The surface of Bacteroidota guanylate kinase covered by this 64-residue minibinder was chemically mixed: strands carrying tyrosines, aliphatic side chains and carboxylates lay beside loops and helices studded with arginines.

Target sequence: MSLGSSQCLIITAPSGAGKSTLIKALMANYPALFQFSISATTRSPRQGEVNGQHYHFLSSEAFKAAQAENAFLEWEEVYSGLFYGTLRSEVSRIQNNGAIPLFDIDVNGGLSLQQKIDPKPLSIFIKPPSKDVLEQRLISRKTESAESLRDRLARYDYEISQETSFDYVIVNDDLDRASRELFTLIDKHFAC

Starting binder: QIFEYYEDLKNHPDVKILSIKYEKRGSNHYLLIAIYELDGKKYKAEYLQEHQGVYYLVNRRELQ

The two are predicted to dock like this:
Amino acid sequence: MSLGSSQCLIITAPSGAGKSTLIKALMANYPALFQFSISATTRSPRQGEVNGQHYHFLSSEAFKAAQAENAFLEWEEVYSGLFYGTLRSEVSRIQNNGAIPLFDIDVNGGLSLQQKIDPKPLSIFIKPPSKDVLEQRLISRKTESAESLRDRLARYDYEISQETSFDYVIVNDDLDRASRELFTLIDKHFAC
Amino acid sequence: QIFEYYEDLKNHPDVKILSIKYEKRGSNHYLLIAIYELDGKKYKAEYLQEHQGVYYLVNRRELQ
Repeated sequence: MSLGSSQCLIITAPSGAGKSTLIKALMANYPALFQFSISATTRSPRQGEVNGQHYHFLSSEAFKAAQAENAFLEWEEVYSGLFYGTLRSEVSRIQNNGAIPLFDIDVNGGLSLQQKIDPKPLSIFIKPPSKDVLEQRLISRKTESAESLRDRLARYDYEISQETSFDYVIVNDDLDRASRELFTLIDKHFAC
Repeated sequence: QIFEYYEDLKNHPDVKILSIKYEKRGSNHYLLIAIYELDGKKYKAEYLQEHQGVYYLVNRRELQ
């Protein structure tokens, strides 16, 4: 049952936290409850990409028109002439399908969208098992410079520092345990 | 066409990665800047990281 103004779901995590495996478990356990928001971009599709599935691929002119119409929840220019954004119409599209909008996004995107969607989304931060595991993986690659390692570890530290800005934190220490914790939160908040 | 994806570059048997730097570009994206050597020539490639493991090549040039 959709109430038209149903709460959206944000799942965010630092890189390497295993967010994708938890989201796969979520979608398998609730096969019709959630639909992903599809981002808009001005880049051209790559081979195998389909408009309306991977992205809404907009011309620069169409993106600019949508900006002027306040059609985005958020947008950014990430490289000269290259734009990404989250369309307001994605929320209504998914809700009109009888589903809950799911935003599978990075930490900064989650912080931004929490302030821009009404009612406020339920937000879940997936915490990685440890910084030590990430560091060991980067060292073992043997292609990382000391500067690159430092920059990626600083990115991780920043992203972890934001966990208290979200409604719930789940430590992805074990897939089965983390999945059950996630499902408990979904059952509690979405009364399914 | 060697370098559509950073992972392809990193795993290419003849490519030597000399440096990698990340620059934040908005809340959801990072620019990965790679300096690498292939067949005795040095290159600079810039990739937009859209999400974990997915890169879009936005610029590439030979340095010498």

All structures and binding effects here were computed with a model, and none was measured.

Round 1 changed binder Leu48 to Thr, Glu50 to Met and Asn59 to Ile. Leu48 had rested on target Val78, Leu82 and Tyr84, Glu50 had formed salt bridges with target Arg43 and Arg46, and Asn59 had grazed target Tyr79. Predicted binding was severely impaired. The variant could not be placed reliably, perhaps because it gave up both charge pairing and hydrophobic bulk.

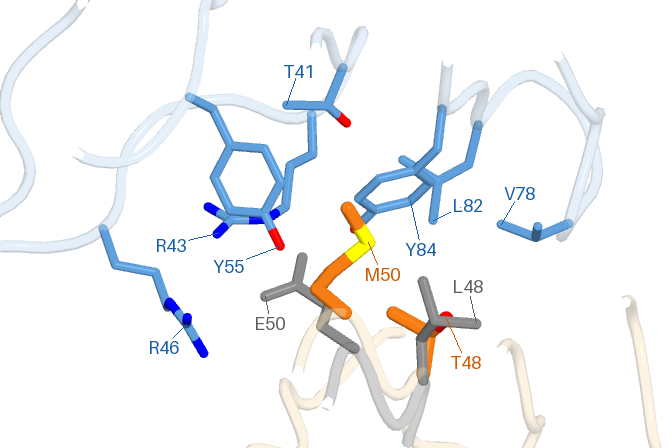
Binder Glu50 to Met and Leu48 to Thr, overlaid on the parent pose near target Arg43 and Tyr84, with old side chains gray, new ones orange and target residues blue. Throughout, dashed lines are the polar contacts of just the one model drawn; only those that persist from model to model count as bonds in the text.

Round 2 changed binder Tyr5 to Asp, His29 to Leu and Gln52 to Thr. Tyr5 had leaned on target Arg46 and His29 on target Val78 and Tyr84, while Gln52 had no stable partner. The model said the interface weakened. It offered no dependable pose to explain why.

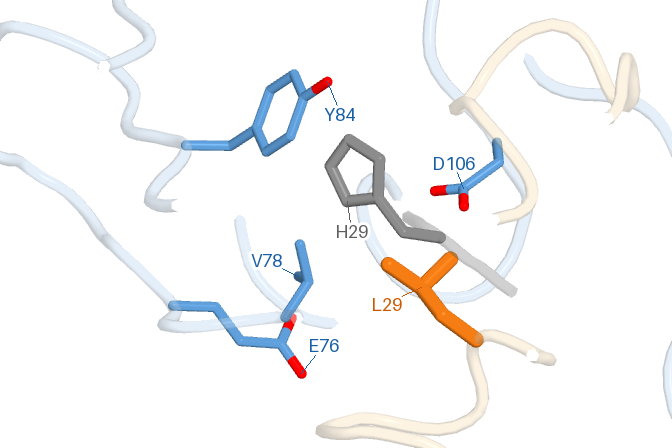
Binder His29 to Leu beside target Val78 and Tyr84.

Round 3 changed binder Lys21 to Asp, Lys24 to Arg, Arg25 to Asn and Tyr56 to Phe. The lysines had skimmed target Glu147 and Asn108, respectively; Arg25 had touched target Val78, and Tyr56 target Arg43 and Leu82. This variant was predicted to bind far worse. Its placement was uncertain, and no single mutation could be blamed.

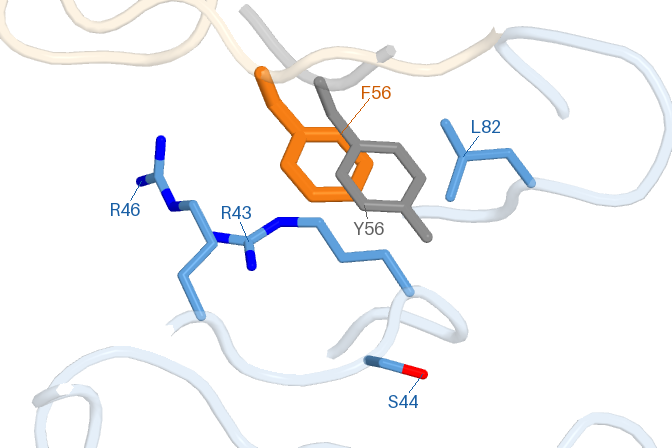
Binder Tyr56 to Phe near target Arg43, Arg46 and Leu82.

Round 4 changed binder Arg25 to Asn, Gln49 to Leu and Glu50 to Lys. Gln49 had lacked a regular contact, whereas Arg25 met target Val78 and Glu50 the target's Arg43 and Arg46. Computed binding was greatly impaired. No trustworthy pose emerged, but a lysine facing those arginines would probably be repelled.

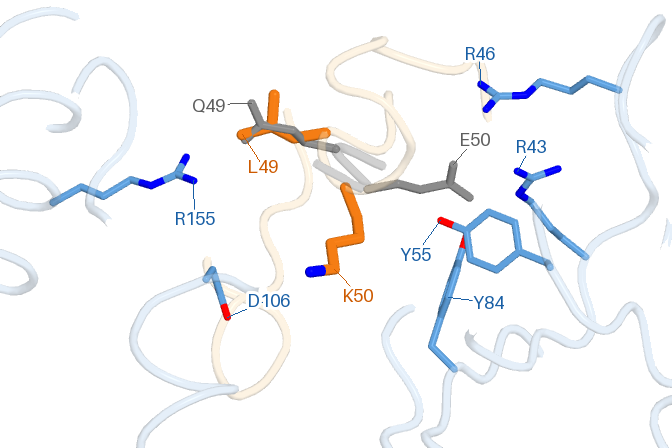
Binder Glu50 to Lys and Gln49 to Leu, overlaid on the parent pose near target Arg43, Arg46 and Arg155.

Round 5 changed binder Ile20 to Val and Glu50 to Asp. Ile20 had brushed target Thr143, Ser145 and Ser148; Glu50, besides its salt bridges, had hydrogen-bonded to target Tyr55 and Tyr84. The model indicated a weaker interface, so the starting binder remained the parent sequence. The pose was unresolved, although aspartate may have been too short to reach the same partners.

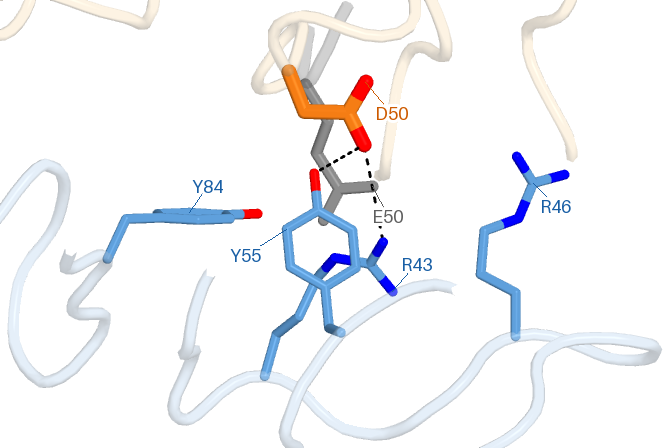
Binder Glu50 to Asp among target Arg43, Arg46, Tyr55 and Tyr84.

Round 6 changed binder Asn28 to Lys and Tyr30 to Glu. The loop asparagine had lain against target Asp106, and the strand tyrosine against target Arg155. The variant was predicted to bind better and became the parent sequence. Lys28 formed a salt bridge with target Glu74, and Glu30 with target Arg155. Complementary charge plausibly helped, though neither mutation was tested alone.

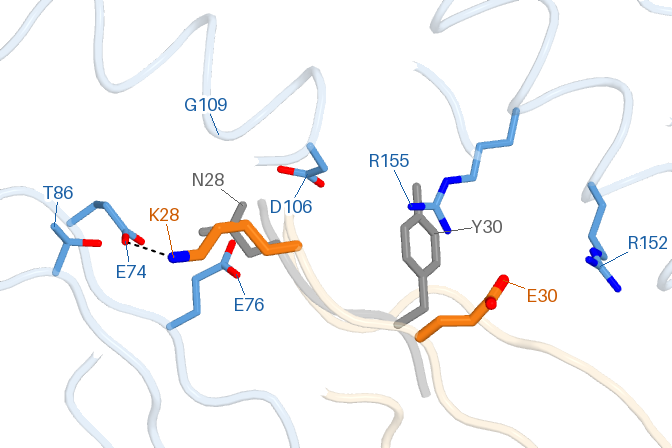
Binder Asn28 to Lys and Tyr30 to Glu with target Glu74, Asp106 and Arg155.

Round 7 changed binder Ile20 to Met, Glu50 to Met, Val54 to Leu and Val58 to Ile. On the target, Ile20 had grazed the Thr143 loop, Glu50 had paired with Arg43 and Arg46, Val54 had brushed Arg46, and Val58 had rested on Tyr79. Modelled binding was impaired. Met50 still lay against the arginines but could not form salt bridges, suggesting that filling the space was insufficient.

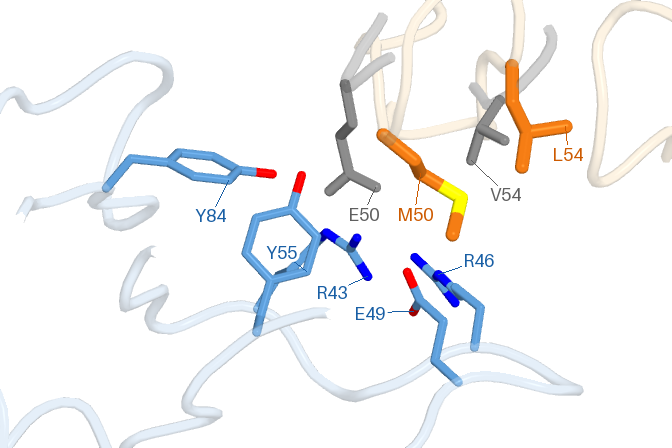
Binder Glu50 to Met and Val54 to Leu near target Arg43 and Arg46.

Round 8 changed binder Glu7 to Gly, Tyr22 to His and Tyr56 to Phe. Glu7 had no lasting contact; Tyr22 had pressed on target Glu144 and Arg152, and Tyr56 on target Arg43, Arg46 and Leu82. The model said the interface strengthened, and all three mutations were kept. His22 made only light contact, Phe56 retained target Arg46, and binder Glu50 regained a hydrogen bond to target Tyr55. These contacts did not clearly explain the gain.

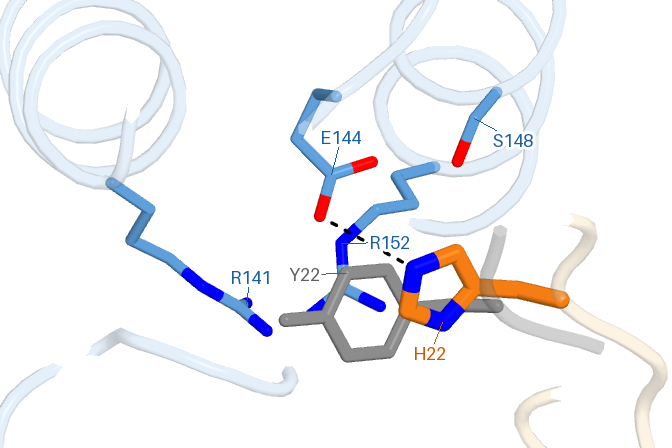
Binder Tyr22 to His beside target Glu144, Ser148 and Arg152.

Round 9 changed binder His22 to Gln, Lys28 to Asn, Val54 to Pro and Val58 to Leu. His22 had skimmed target Arg152, Lys28 had paired with target Glu74, Val58 had touched target Tyr79, and Val54 had no steady partner. This variant was expected to bind better and became the parent sequence. Gln22 hydrogen-bonded to target Arg152, and Asn28 to the backbone of target Asp104 and Asp106, while Leu58 stayed on target Tyr79. The neutral amides may have compensated for the lost salt bridge.

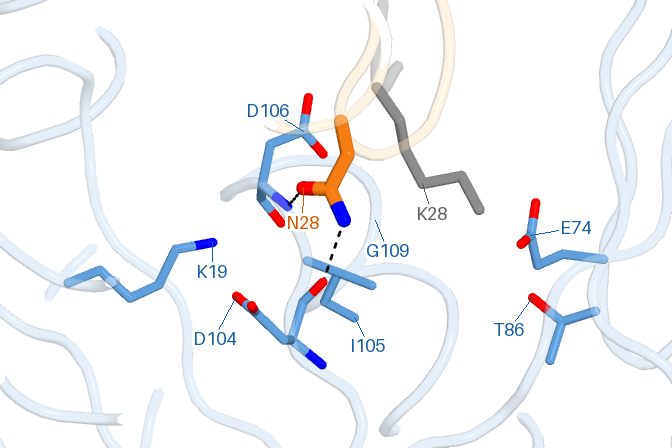
Binder Lys28 to Asn near target Glu74, Asp104 and Asp106.

Round 10 changed binder Glu30 to Tyr, Gln52 to Glu and Tyr55 to Phe. Only Glu30 had held a consistent contact, its salt bridge with target Arg155. Predicted binding improved, and these mutations were carried forward. Glu52 formed a salt bridge with target Arg141 and a hydrogen bond with target Ser15, Tyr30 settled against target Arg152, and Phe55 made only glancing contact. Binder Tyr6, Lys10 and Ile20 also engaged the target around Arg141 and Thr143, so the new carboxylate may have helped anchor that edge.

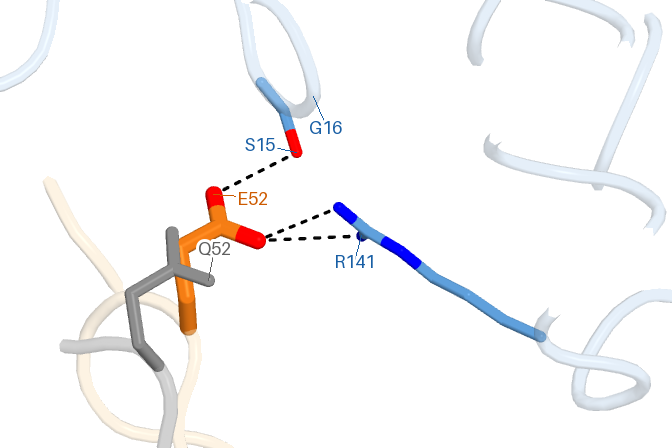
Binder Gln52 to Glu with target Ser15, Gly16 and Arg141.

Round 11 changed binder Lys24 to Arg and Leu31 to Phe. Lys24 had paired with target Asp106 alongside target Arg155, and Leu31 had sat on target Tyr79. The model reported a much weaker interface. Arg24 lost the salt bridge and brought its charge close to target Arg155, a likely repulsion. Phe31 still met target Tyr79, though perhaps with a poorer fit.

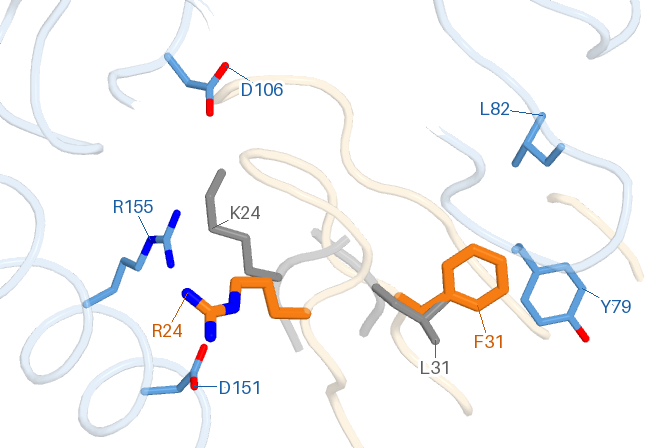
Binder Lys24 to Arg and Leu31 to Phe near target Tyr79, Asp106 and Arg155.

Round 12 changed binder Asn28 to Ile, Leu31 to His, Leu48 to Met and Phe56 to Glu. On the target, Asn28 had bonded to the Asp106 backbone, the leucines had covered Val78, Tyr79 and Tyr84, and Phe56 had lain against Arg43 and Arg46. The variant was predicted to bind far worse. Glu56 gained a salt bridge to target Arg46, but Ile28 lost the hydrogen bond. That loss and the altered hydrophobic packing may have outweighed the charge pair.

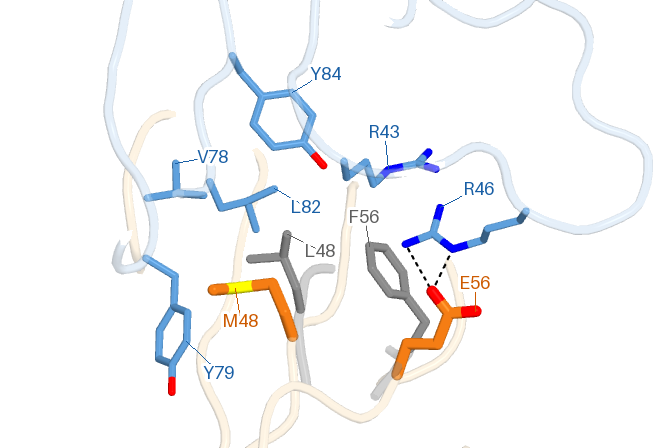
Binder Leu48 to Met and Phe56 to Glu near target Arg46, Val78 and Tyr79.

Round 13 changed binder Leu31 to Phe, Glu52 to Trp and Phe56 to Arg. Their target partners had been Tyr79 for Leu31, Ser15 and Arg141 for Glu52, and Arg43 and Arg46 for Phe56. Computed binding was sharply impaired. Trp52 found no stable partner and Arg56 sat near the like-charged target Arg46, both plausible costs.

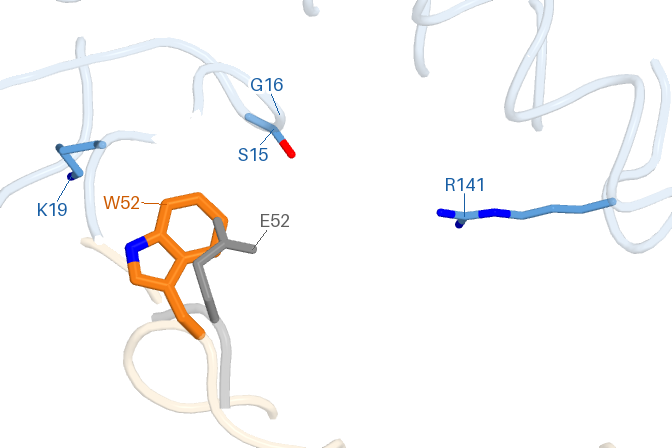
Binder Glu52 to Trp beside target Ser15 and Arg141.

Round 14 changed binder Asn28 to Arg, Leu31 to Trp and Glu50 to Trp. Asn28 had contacted target Ile105 and Asp106, Leu31 target Tyr79, and Glu50 target Arg43, Tyr55 and Tyr84. The model said the interface weakened greatly. It could not settle on a pose, possibly because of the added bulk and missing carboxylate.

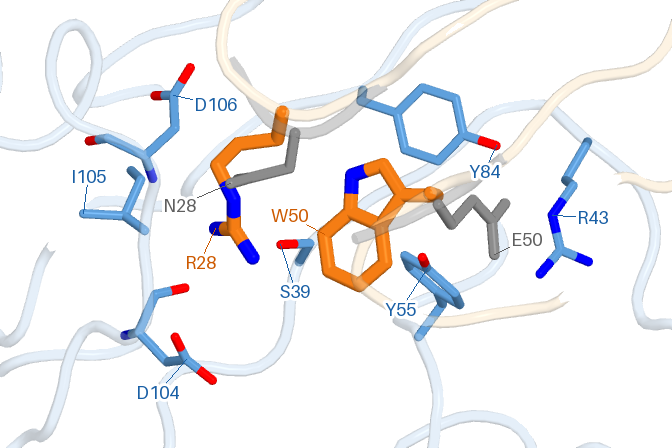
Binder Glu50 to Trp and Asn28 to Arg, overlaid on the parent pose near target Arg43, Tyr84 and Asp106.

Round 15 changed binder Tyr6 to Leu and Phe56 to Trp. Tyr6, on the helix, had touched target Thr143, and Phe56 target Arg43 and Arg46. This variant was expected to bind worse. Leu6 lost its contact and Trp56 kept only target Arg46, suggesting that the original rings fitted better.

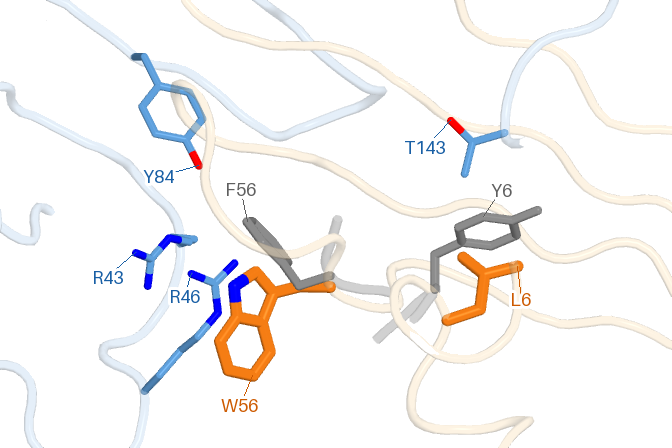
Binder Phe56 to Trp and Tyr6 to Leu with target Arg43, Arg46 and Thr143.

Round 16 changed binder Asn28 to His and Phe55 to Asn. Asn28 had bonded to the target's Asp106 backbone, and Phe55 had brushed target Thr143 and Arg152. Predicted binding was impaired. His28 hydrogen-bonded to target Glu74 and Asp106, but the binder shifted and lost contacts at target Arg141 and Thr143, which probably cost more than the new bonds supplied.

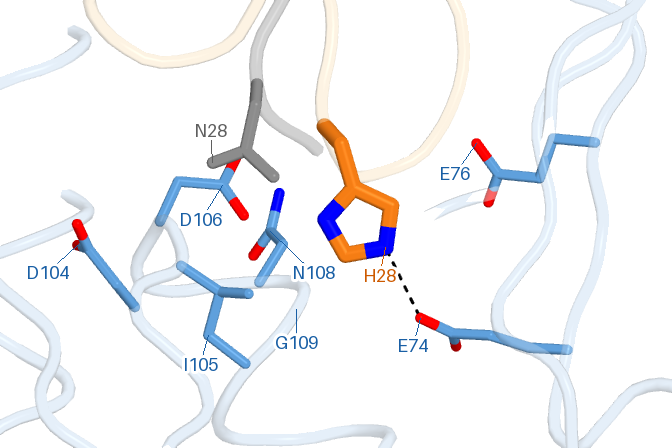
Binder Asn28 to His near target Glu74, Asp106 and Gly109.

Round 17 changed binder Tyr30 to Lys, Gln49 to Asn, Glu50 to Ser and Glu52 to Gly. Tyr30 and, faintly, Gln49 had touched target Arg152, while the glutamates had paired with target Arg43 and Arg141. The model indicated a far weaker interface. Ser50 kept a hydrogen bond to target Tyr84, but the salt bridges vanished and Lys30 approached target Arg152, a seemingly poor electrostatic match.

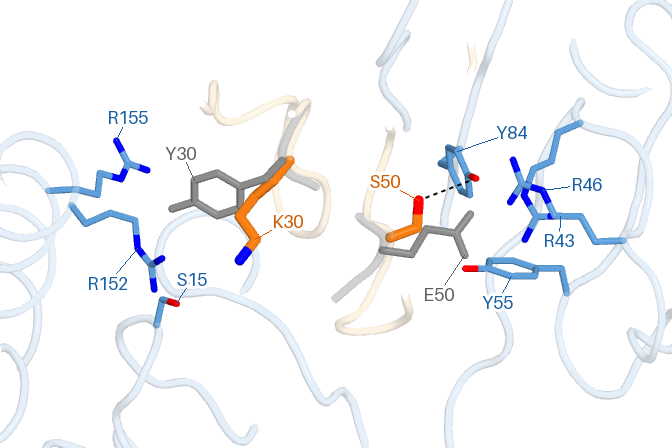
Binder Glu50 to Ser and Tyr30 to Lys near target Arg43, Tyr84 and Arg152.

Round 18 changed binder Gln22 to Ser, Tyr30 to Gln, Glu50 to Ser and Phe56 to Asp. Gln22 had hydrogen-bonded to target Thr143, Glu144 and Arg152; Tyr30 had met target Arg152, and both Glu50 and Phe56 target Arg43. The variant was predicted to bind much worse. Ser22, Gln30 and Ser50 scarcely reached the target, and a salt bridge from Asp56 to target Arg46 apparently could not compensate.

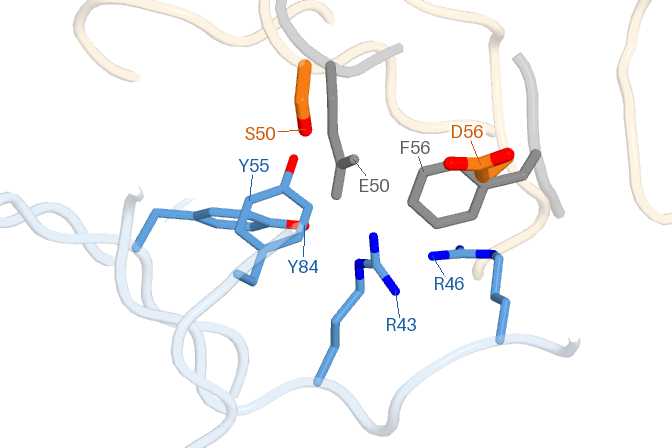
Binder Glu50 to Ser and Phe56 to Asp among target Arg43, Arg46, Tyr55 and Tyr84.

The best design came from round 10 and was predicted to bind far better than the start. Its net mutations were Glu7 to Gly, Tyr22 to Gln, Gln52 to Glu, Val54 to Pro, Tyr55 to Phe, Tyr56 to Phe and Val58 to Leu.

Final binder: QIFEYYGDLKNHPDVKILSIKQEKRGSNHYLLIAIYELDGKKYKAEYLQEHEGPFFLLNRRELQ

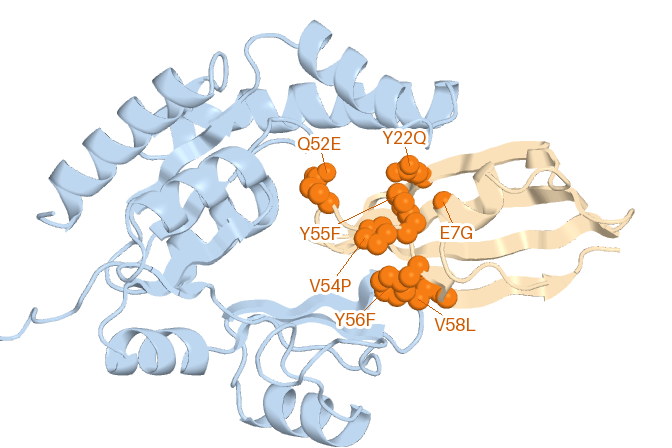
The final complex, with the target pale blue, the binder pale orange and side chains that differ from the start as orange spheres.

Because mutations always came in groups, preferences at single positions remained inferences. The predictions favored binder glutamates at 50, facing target Arg43, Tyr55 and Tyr84, and at 52, facing target Ser15 and Arg141. They favored leucines at binder 31, 48 and 58 over the target's Val78 and Tyr79 patch, hydrogen-bonding amides at 22 and 28, and lysine at 24 beside target Asp106. Rings suited binder Tyr6 against target Thr143, and Tyr30 and Phe56 against target arginines.

The predictions disfavored every variant that replaced binder Glu50, even with aspartate, or put a ring in place of Leu31. They also went against designs with a charge or tryptophan at binder 56, new positive charges close to target arginines, or a loosened hold on the target around Arg141 and Thr143.